User: A tryptophan lies on one strand of this site on Cfp30B, a 27 kDa antigen from Planctomycetota, and the binder is an antibody Fv.

The target sequence is: MTDQPNPPGNISWVDLTVGGESNAEEVRDFYQQVVGWTHEPVDMGDYQDFCMQSSDGQVVAGICHAQGANADLPTTWLVYITVADIQASIAKCQASGGQVVKPIAKVGGGQFAVLKDPAGAVFAVYQAVS

The starting binder is: VH: QVQLVQSGAEVKKPGESVKVSCKASGYNINEYLMHWVRQAPGQGLEWMGWILDLLGKIQYNEKFKGRVTITADKSTSTAYMELSSLRSEDTAVYYCARVADYESYWGQGTTVTVSS VL: DIQMTQSPSSLSASVGDRVTITCKASQNIYNDLAWYQQKPGKAPKLLISSASNLLSGVPSRFSGSGSGTDFTLTISSLQPEDFATYFCQQRLSPGRTFGQGTKVEIK

Modelled complex:
Amino acid sequence: MTDQPNPPGNISWVDLTVGGESNAEEVRDFYQQVVGWTHEPVDMGDYQDFCMQSSDGQVVAGICHAQGANADLPTTWLVYITVADIQASIAKCQASGGQVVKPIAKVGGGQFAVLKDPAGAVFAVYQAVS
Amino acid sequence: QVQLVQSGAEVKKPGESVKVSCKASGYNINEYLMHWVRQAPGQGLEWMGWILDLLGKIQYNEKFKGRVTITADKSTSTAYMELSSLRSEDTAVYYCARVADYESYWGQGTTVTVSS
Amino acid sequence: DIQMTQSPSSLSASVGDRVTITCKASQNIYNDLAWYQQKPGKAPKLLISSASNLLSGVPSRFSGSGSGTDFTLTISSLQPEDFATYFCQQRLSPGRTFGQGTKVEIK
């Protein structure tokens, strides 16, 4: 049995990009207060993003500034759905009444894009390094 | 039940490299940060970095960047720290740790001695 | 890097004493401060996170307070198992620096 954690179709990650006038640290603290998360800072150079953790330290989500790879992302929680072929997924999205919000960009060991479905919901697709 | 078991003590010469392993059991190493911390004899603690394998993300203490490499292998549930270009001041006990706000688990420590 | 300065560097105390250790950050670290206990030959043990949050299994005689630049670890009634070295650590910025430690010795 392979131990691949994210086969095509899985939700592999969830994060929130905080843009506009909001402060990512204040939003981080909001979720800590409301849902009992804690955080670990992630150094991004001139700023920090945050890995959010459950009480035993499991990393469950990200809270990020609208900078770097997250620049121009809409302010919403994004699920990242793993796909086998990100170019094909984008083409199918456009042919099926969806839109591309953010074109393919590199992230970690793969690529992602931000799409919009015909109902206007925003989500991300992710393809790992093959 | 969570347990971190490190590789044994090492004696090295200046200029060599050392690779310390940390075998995790009782949990999925992929979804938790693994920290590396060292302590020179009679000295305080020094954070070296962490890895989060889930996101392929690694953070290093800038002091060690360029000499330290932290990796993980989820198939063997083992994290590694490699320190290159060793100097006598790198003589220390090296720890791996899973640390959270309400729980902490530490390896037993690996003594690395750097001497001519 | 953010420097962390502990006071005192060592102290002698008797069982039952109230012990106070301070930690001063070179700049505002909000509440991103942790306290560790270490006994000789043992790995460090995290006692307190986010300045005041006790870890599971840590006795209630331990407490942490402070924010900004000035932080305090208090042991309300020292027990024999509390003779150890205590470290603070800032977690706000890269480097995640520790204080130099405070050794608590039996009087």
């Amino acid at each position: 049995m392979t131990d691949q954690p994210n086969p095509p179709g899985n939700i592999s990650w969830v994060d929130l990009t905080v843009g506009g006038e909001s402060n990512a640290e204040e939003v981080r603290d909001f979720y800590q207060q409301v849902v009992g998360w804690t955080h670990e800072p992630v150094d991004m150079g001139d700023y920090q993003d945050f890995c959010m953790q459950s009480s035993d330290g499991q990393v469950v989500a990200g809270i990020c500034h609208a900078q770097g790879a997250n620049a121009d992302l809409p302010t919403t929680w994004l699920v990242y759905i793993t796909v086998a072929d990100i170019q094909a997924s984008i083409a199918k999205c456009q042919a099926s009444g969806g839109q591309v919000v953010k074109p393919i960009a590199k992230v970690g060991g793969g690529q992602f894009a931000v799409l919009k479905d015909p109902a206007g919901a925003v989500f991300a697709v992710y393809q790992a390094v093959s | 039940q969570v347990q971190l078991v490190q590789s044994g003590a090492e004696v090295k010469k200046p200029g060599e490299s050392v690779k310390v392993s940390c075998k995790a059991s009782g949990y999925n190493i992929n979804e938790y940060l693994m920290h590396w911390v060292r302590q020179a004899p009679g000295q305080g603690l020094e954070w070296m970095g962490w890895i989060l394998d889930l996101l392929g993300k690694i953070q290093y203490n800038e002091k060690f960047k360029g000499r330290v490499t932290i990796t993980a292998d989820k198939s063997t549930s083992t994290a590694y720290m490699e320190l290159s270009s060793l100097r006598s001041e790198d003589t220390a006990v090296y720890y791996c740790a899973r640390v959270a706000d309400y729980e902490s688990y530490w390896g037993q420590g690996t003594t690395v001695t750097v001497s001519s | 890097d953010i420097q962390m300065t502990q006071s005192p560097s060592s102290l002698s105390a008797s069982v039952g004493d109230r012990v106070t250790i301070t930690c001063k950050a070179s700049q505002n670290i909000y509440n991103d401060l942790a306290w560790y206990q270490q006994k000789p030959g043992k790995a460090p043990k995290l006692l307190i996170s986010s300045a005041s949050n006790l870890l599971s299994g840590v006795p209630s005689r331990f407490s942490g307070s402070g924010s900004g630049t000035d932080f305090t670890l208090t042991i309300s009634s020292l027990q024999p198992e509390d003779f150890a070295t205590y470290f603070c650590q800032q977690r706000l910025s890269p480097g995640r620096t520790f204080g130099q430690g405070t050794k608590v010795e039996i009087k």

How do they meet?

Model: The heavy chain's CDR-H2 rests on that tryptophan, Trp13. The site also includes a strand carrying Glu40, Val42 and Asp43, and a loop from Ser55 to Val59. Target residues have no prefix, while H: and L: mark the antibody's heavy and light chains, each numbered sequentially. All structures and outcomes here are a model's predictions, plausible but untested by experiment. Each mutant is compared with the parent sequence, the best design so far.

User: What is the expected binding outcome of valine in place of H:Ala100?

Model: Probably diminished binding. This CDR-H3 alanine only grazes Ser55, Asp56 and Gly57, whereas valine presses against the last two. The added contact brings no benefit, perhaps because a branched side chain crowds the loop.

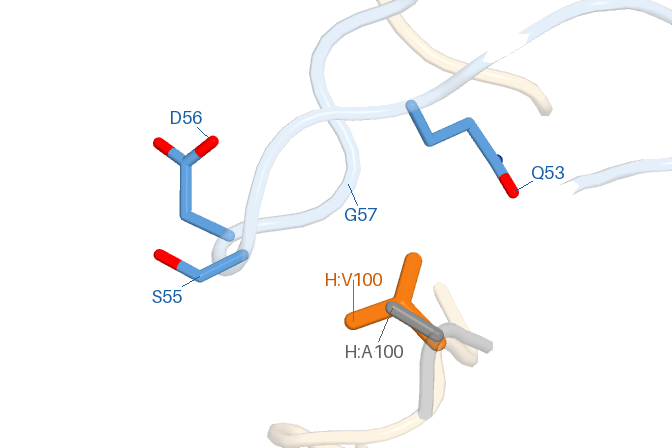
Valine in place of H:Ala100 near Ser55, Asp56 and Gly57, with the old side chain gray, the new one orange and target residues blue. Each close-up shows one of several predicted models, with close polar atoms joined by dashes; the text follows the consensus of the predictions, so the two can differ.

User: Is the mutant with serine in place of H:Asp101 predicted to bind weaker than the parent sequence, or stronger?

Model: Probably neither. Aspartate rests on Thr38, while serine lies against Ser55 and forms a backbone-to-backbone hydrogen bond with it. Nearby, H:Ala100 gains contact with Asp56 as H:Glu103 loses it. The exchanges seem to cancel, and aspartate stays.

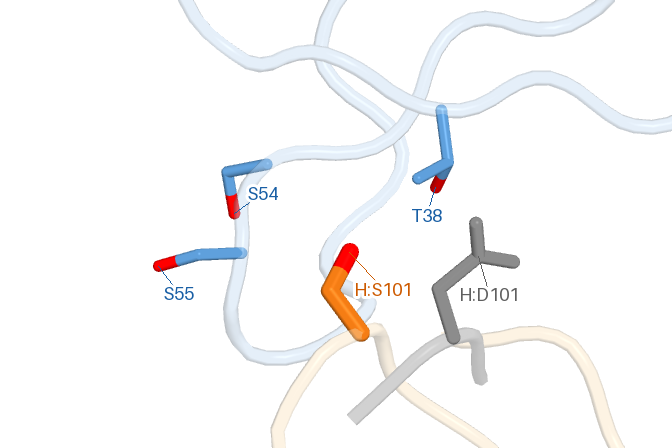
Serine in place of H:Asp101, with Thr38 and Ser55.

User: Up, down or flat: predicted binding with tryptophan in place of H:Leu52?

Model: Sharply down, by prediction. This CDR-H2 leucine makes a hydrophobic contact with Val59. The model cannot place the mutant reliably, so an overly bulky ring is only a possible explanation.

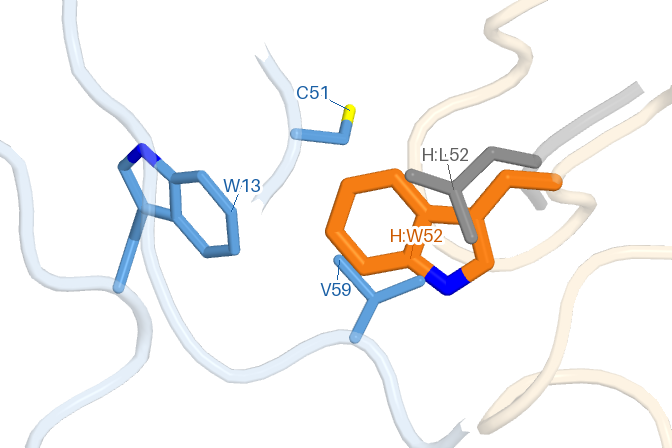
Tryptophan in place of H:Leu52, with Trp13, Cys51 and Val59.

User: What is expected from asparagine in place of H:Gln59?

Model: Probably diminished binding. Glutamine, in CDR-H2, lies along Val42 and Asp43 and hydrogen-bonds to the Asp43 backbone. Asparagine offers the same amide but is one carbon shorter, and merely brushes Pro41 and Asp43. L:Leu92 also loses its backbone hydrogen bond to Gln48. Reach appears to matter.

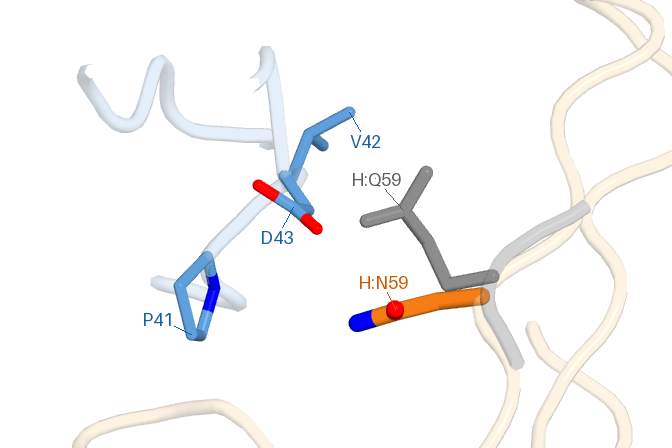
Asparagine in place of H:Gln59, with Pro41, Val42 and Asp43.

User: With valine in place of L:Arg96, is the antibody expected to bind weaker or stronger?

Model: Much weaker, most likely. This CDR-L3 arginine forms a salt bridge with Glu40, which short, uncharged valine cannot do. That loss is a plausible cause, though the mutant's modelled position is too uncertain to show new contacts.

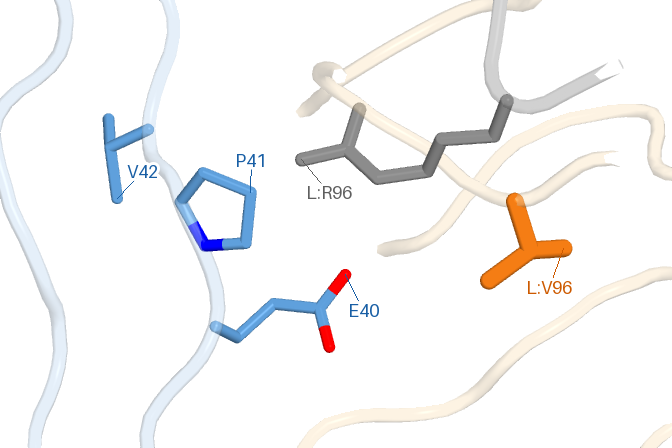
Valine in place of L:Arg96, with Glu40, Pro41 and Val42.

User: Up, down or flat with threonine in place of H:Trp50?

Model: Far down, in the prediction. The CDR-H2 tryptophan covers Glu40 and Val42 and hydrogen-bonds to Glu40, whereas threonine holds no lasting contact. The hydrogen bonds from H:Gln59 to Asp43 and L:Leu92 to Gln48 also vanish, suggesting that the ring supports its neighbours.

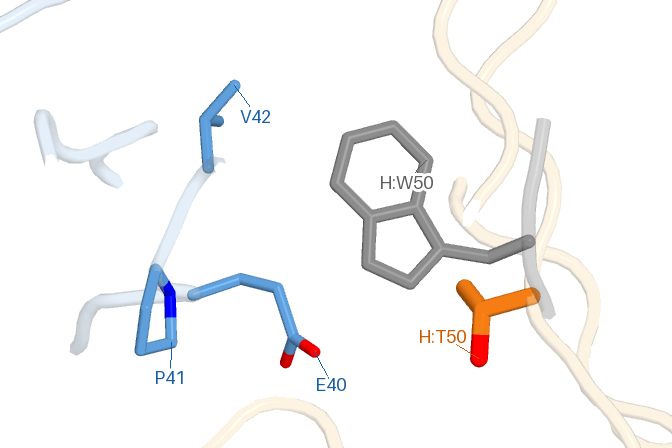
Threonine in place of H:Trp50, with Glu40, Pro41 and Val42.

User: What is the expected outcome of tyrosine in place of H:Asn30?

Model: Probably improved binding. This CDR-H1 asparagine has no consistent partner on the target. Tyrosine reaches a loop near the N-terminus, lying against Pro5 and hydrogen-bonding to Asn6. An aromatic ring with a hydroxyl suits a proline beside a polar residue. This mutant becomes the parent sequence.

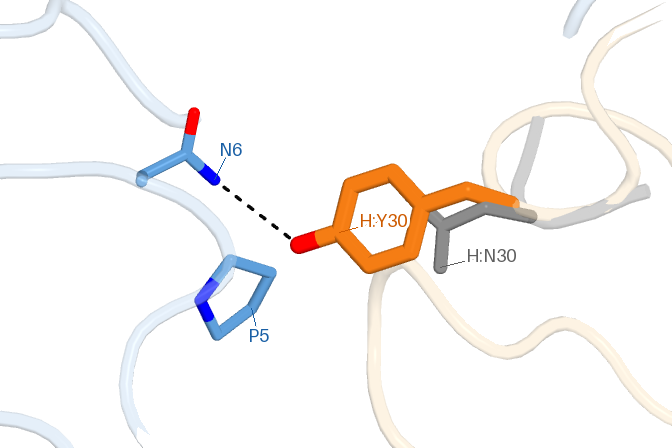
Tyrosine in place of H:Asn30, with Pro5 and Asn6.

User: Is the mutant with phenylalanine in place of H:Leu54 predicted to bind weaker or stronger?

Model: Much weaker, most likely. Leucine rests on Trp13, and phenylalanine touches both Trp13 and Val59. However, H:Tyr30 loses Pro5 and Asn6, and H:Glu31 no longer lies against Gln58. The larger ring may push CDR-H1 out of position.

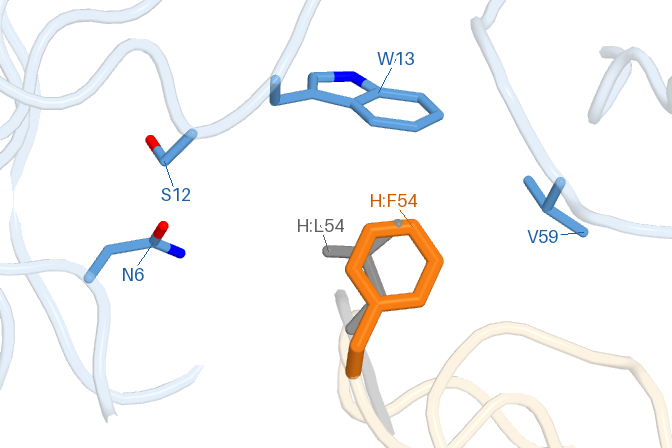
Phenylalanine in place of H:Leu54, with Asn6, Trp13 and Val59.

User: Up, down or flat with serine in place of H:Ala100?

Model: Flat, by prediction. Alanine skims Asp56 and Gly57, and serine just as lightly skims those and Ser55. Unlike valine, it seems small enough to fit, but its hydroxyl gains nothing evident. Alanine stays.

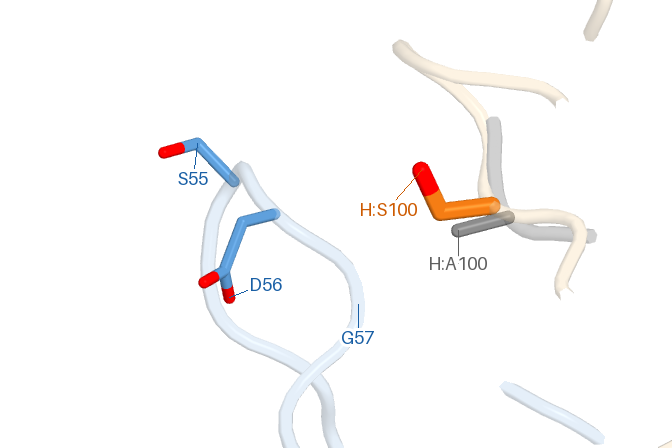
Serine in place of H:Ala100, with Ser55, Asp56 and Gly57.

User: What is expected from tyrosine in place of H:Glu31?

Model: Probably improved binding. Both residues lie against Gln58 and share a backbone-to-backbone hydrogen bond with Val59, so their contacts explain little. H:Leu54 now also reaches Val59. The ring may cover Gln58 better, or losing a negative charge may help near this acidic site. The substitution joins H:Tyr30 in the parent sequence.

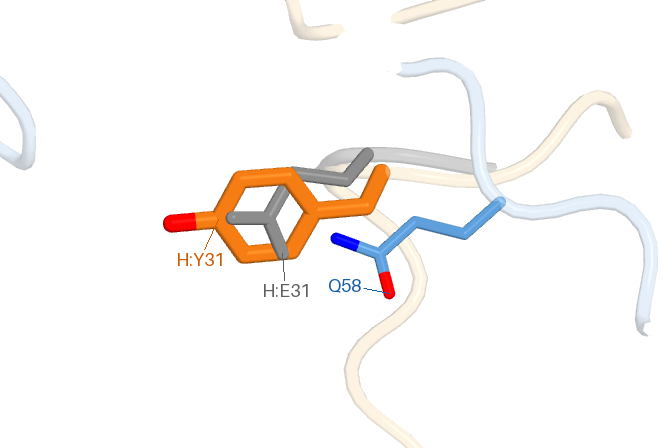
Tyrosine in place of H:Glu31, with Gln58.

User: With glutamate in place of H:Tyr32, is the antibody expected to bind weaker or stronger?

Model: Much weaker, most likely. This CDR-H1 tyrosine spans Asp56, Gly57 and Gln58 and hydrogen-bonds to Asp56. Glutamate keeps only Gly57 and Gln58, and H:Glu103 loses Asp56 too. Replacing a hydrogen-bond donor with a negative charge probably repels the aspartate.

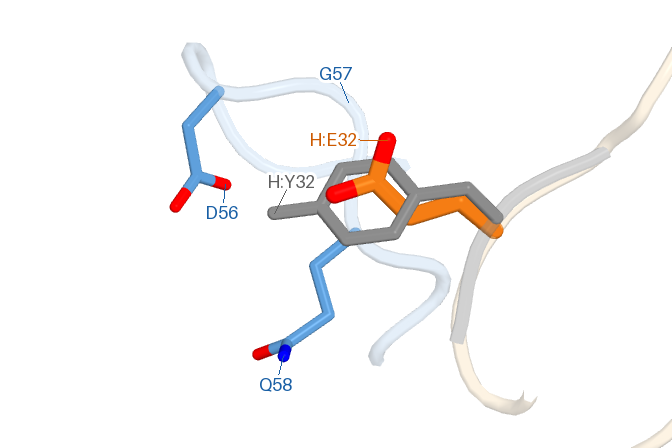
Glutamate in place of H:Tyr32, with Asp56, Gly57 and Gln58.

User: Up, down or flat with serine in place of H:Asp101, on the current parent sequence?

Model: Flat again, in the prediction. Here serine hydrogen-bonds to Thr38, which aspartate simply rests against, while L:Leu92 loses its bond to Gln48. The negative charge appears dispensable, but serine offers no net gain and is not kept.

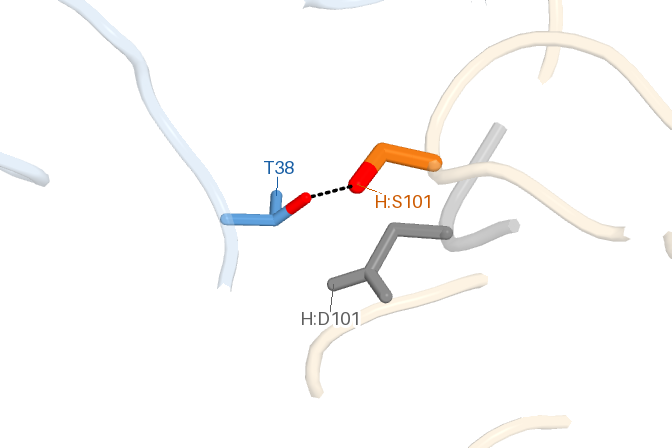
Serine in place of H:Asp101, with Thr38.

User: What is the expected outcome of proline in place of H:Tyr102?

Model: Probably unchanged binding. In this parent sequence, the CDR-H3 tyrosine only brushes Thr38 and Ser55. Proline settles against Ser55, while H:Glu103 loses Asp56. The aromatic ring seems to contribute little, though it stays.

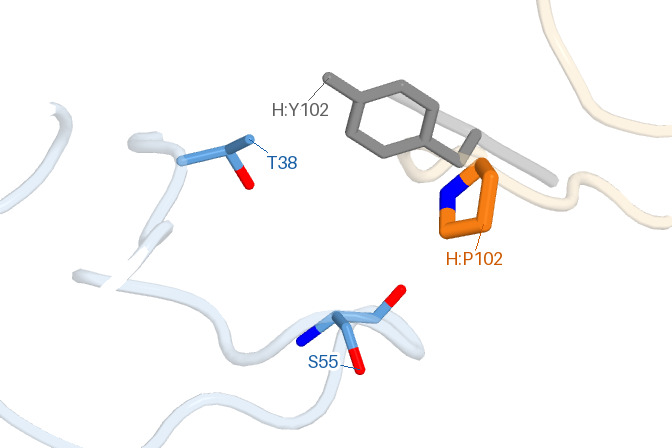
Proline in place of H:Tyr102, with Thr38 and Ser55.

User: Is the mutant with methionine in place of H:Ala100 predicted to bind weaker or stronger?

Model: Weaker, most likely. Methionine presses on Asp56 and Gly57, which alanine hardly reaches, and H:Glu103 loses Asp56. Together with valine and serine, this suggests that the polar loop accommodates small side chains better than larger hydrophobic ones.

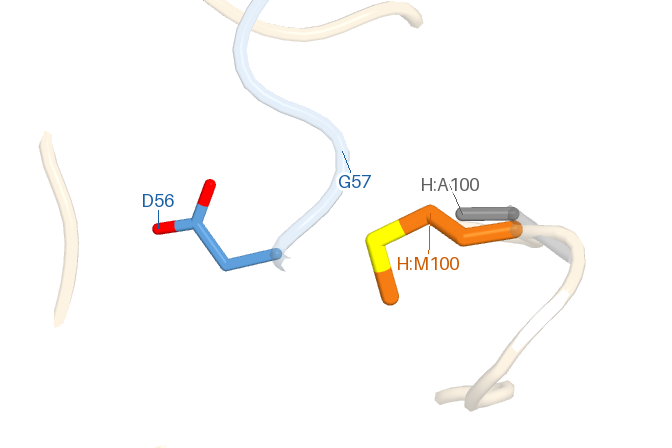
Methionine in place of H:Ala100, with Asp56 and Gly57.

User: Up, down or flat with tyrosine in place of H:Gln59?

Model: Down, by prediction. Tyrosine still touches Asp43 but gives up glutamine's hydrogen bond to that backbone and its contact with Val42. H:Trp50 also loses Val42 and its hydrogen bond to Glu40. Both a shorter and a bulkier residue forfeit the Asp43 bond, so glutamine's length and shape seem well matched.

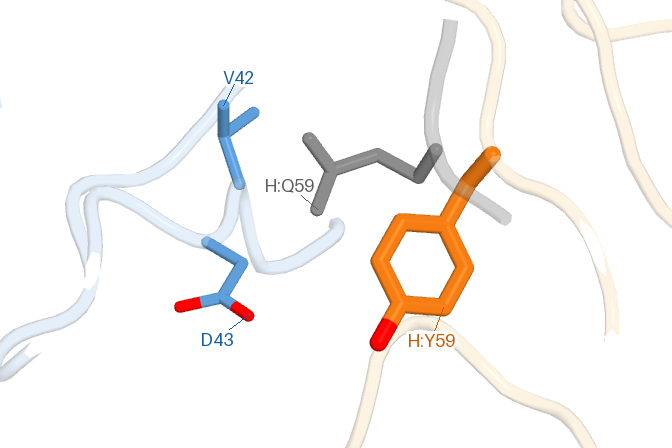
Tyrosine in place of H:Gln59, with Val42 and Asp43.

User: What is expected from alanine in place of L:Pro94?

Model: Probably improved binding. Alanine keeps this CDR-L3 proline's contact with Asp43 and adds a hydrogen bond from its backbone to Gln48. Removing the proline ring frees a backbone NH and relaxes the loop, either of which could allow that bond. This mutant becomes the parent sequence.

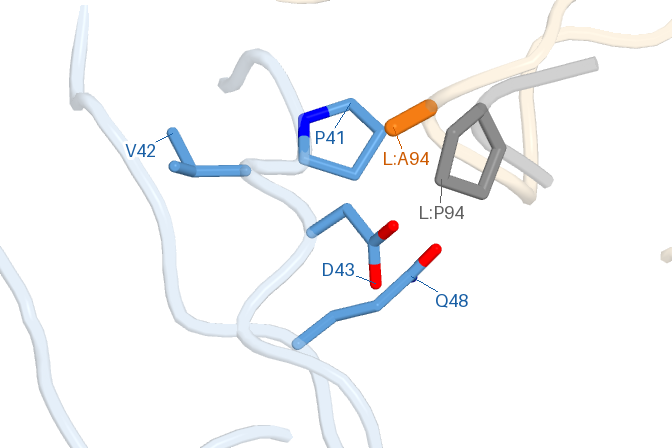
Alanine in place of L:Pro94, with Asp43 and Gln48.

User: On that parent sequence, is the mutant with glutamate in place of H:Tyr32 expected to bind weaker or stronger?

Model: Again much weaker, most likely. Glutamate retains Gly57 and Gln58 but loses tyrosine's packing and hydrogen bond with Asp56. H:Glu103 also loses Asp56, and H:Trp50 no longer lies against Glu40. The same charge repulsion is a plausible cause.

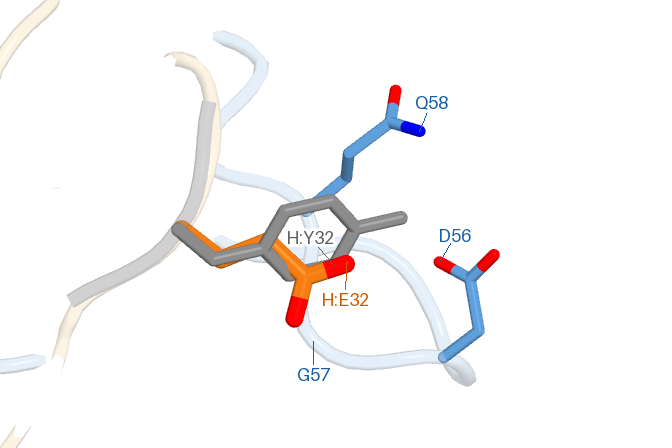
Glutamate in place of H:Tyr32, with Asp56, Gly57 and Gln58.

User: Which design is best overall?

Model: The one with tyrosine in place of both H:Asn30 and H:Glu31, and alanine in place of L:Pro94. It is predicted to bind far better than the starting design, and its interface is modelled with confidence.

Its sequence is: VH: QVQLVQSGAEVKKPGESVKVSCKASGYNIYYYLMHWVRQAPGQGLEWMGWILDLLGKIQYNEKFKGRVTITADKSTSTAYMELSSLRSEDTAVYYCARVADYESYWGQGTTVTVSS VL: DIQMTQSPSSLSASVGDRVTITCKASQNIYNDLAWYQQKPGKAPKLLISSASNLLSGVPSRFSGSGSGTDFTLTISSLQPEDFATYFCQQRLSAGRTFGQGTKVEIK

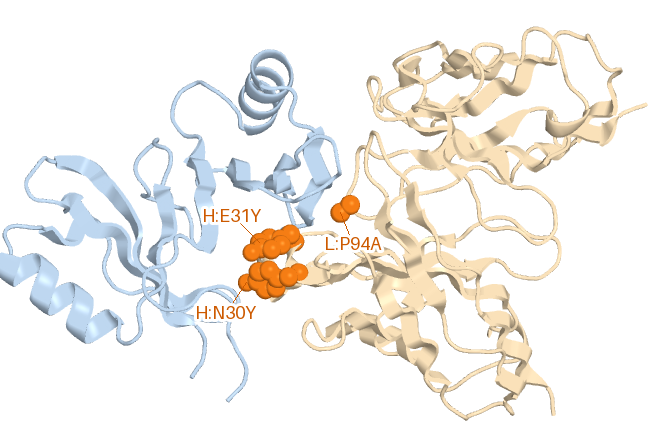
The final complex, with the target pale blue, the binder pale orange and side chains that differ from the start as orange spheres.

User: What does this target want from a binder?

Model: The predictions favor complementary partners for two acidic residues. Glu40 takes a positive charge from L:Arg96 and broad aromatic cover from H:Trp50, while Asp56 takes the ring and hydroxyl of H:Tyr32. Val59 and Trp13 suit leucines at H:52 and H:54, and the Asp43 backbone suits the long amide of H:Gln59.

The predicted gains come from tyrosine at H:30 against Pro5 and Asn6, tyrosine at H:31 against Gln58, and alanine at L:94, whose backbone bonds to Gln48. H:100 does best with a small residue, while H:101 tolerates serine and H:102 proline.

The predictions argue against a negative charge at H:32, small replacements for H:Trp50 or L:Arg96, a shorter or bulkier residue at H:59, aromatic rings at H:52 or H:54, and larger hydrophobic side chains at H:100.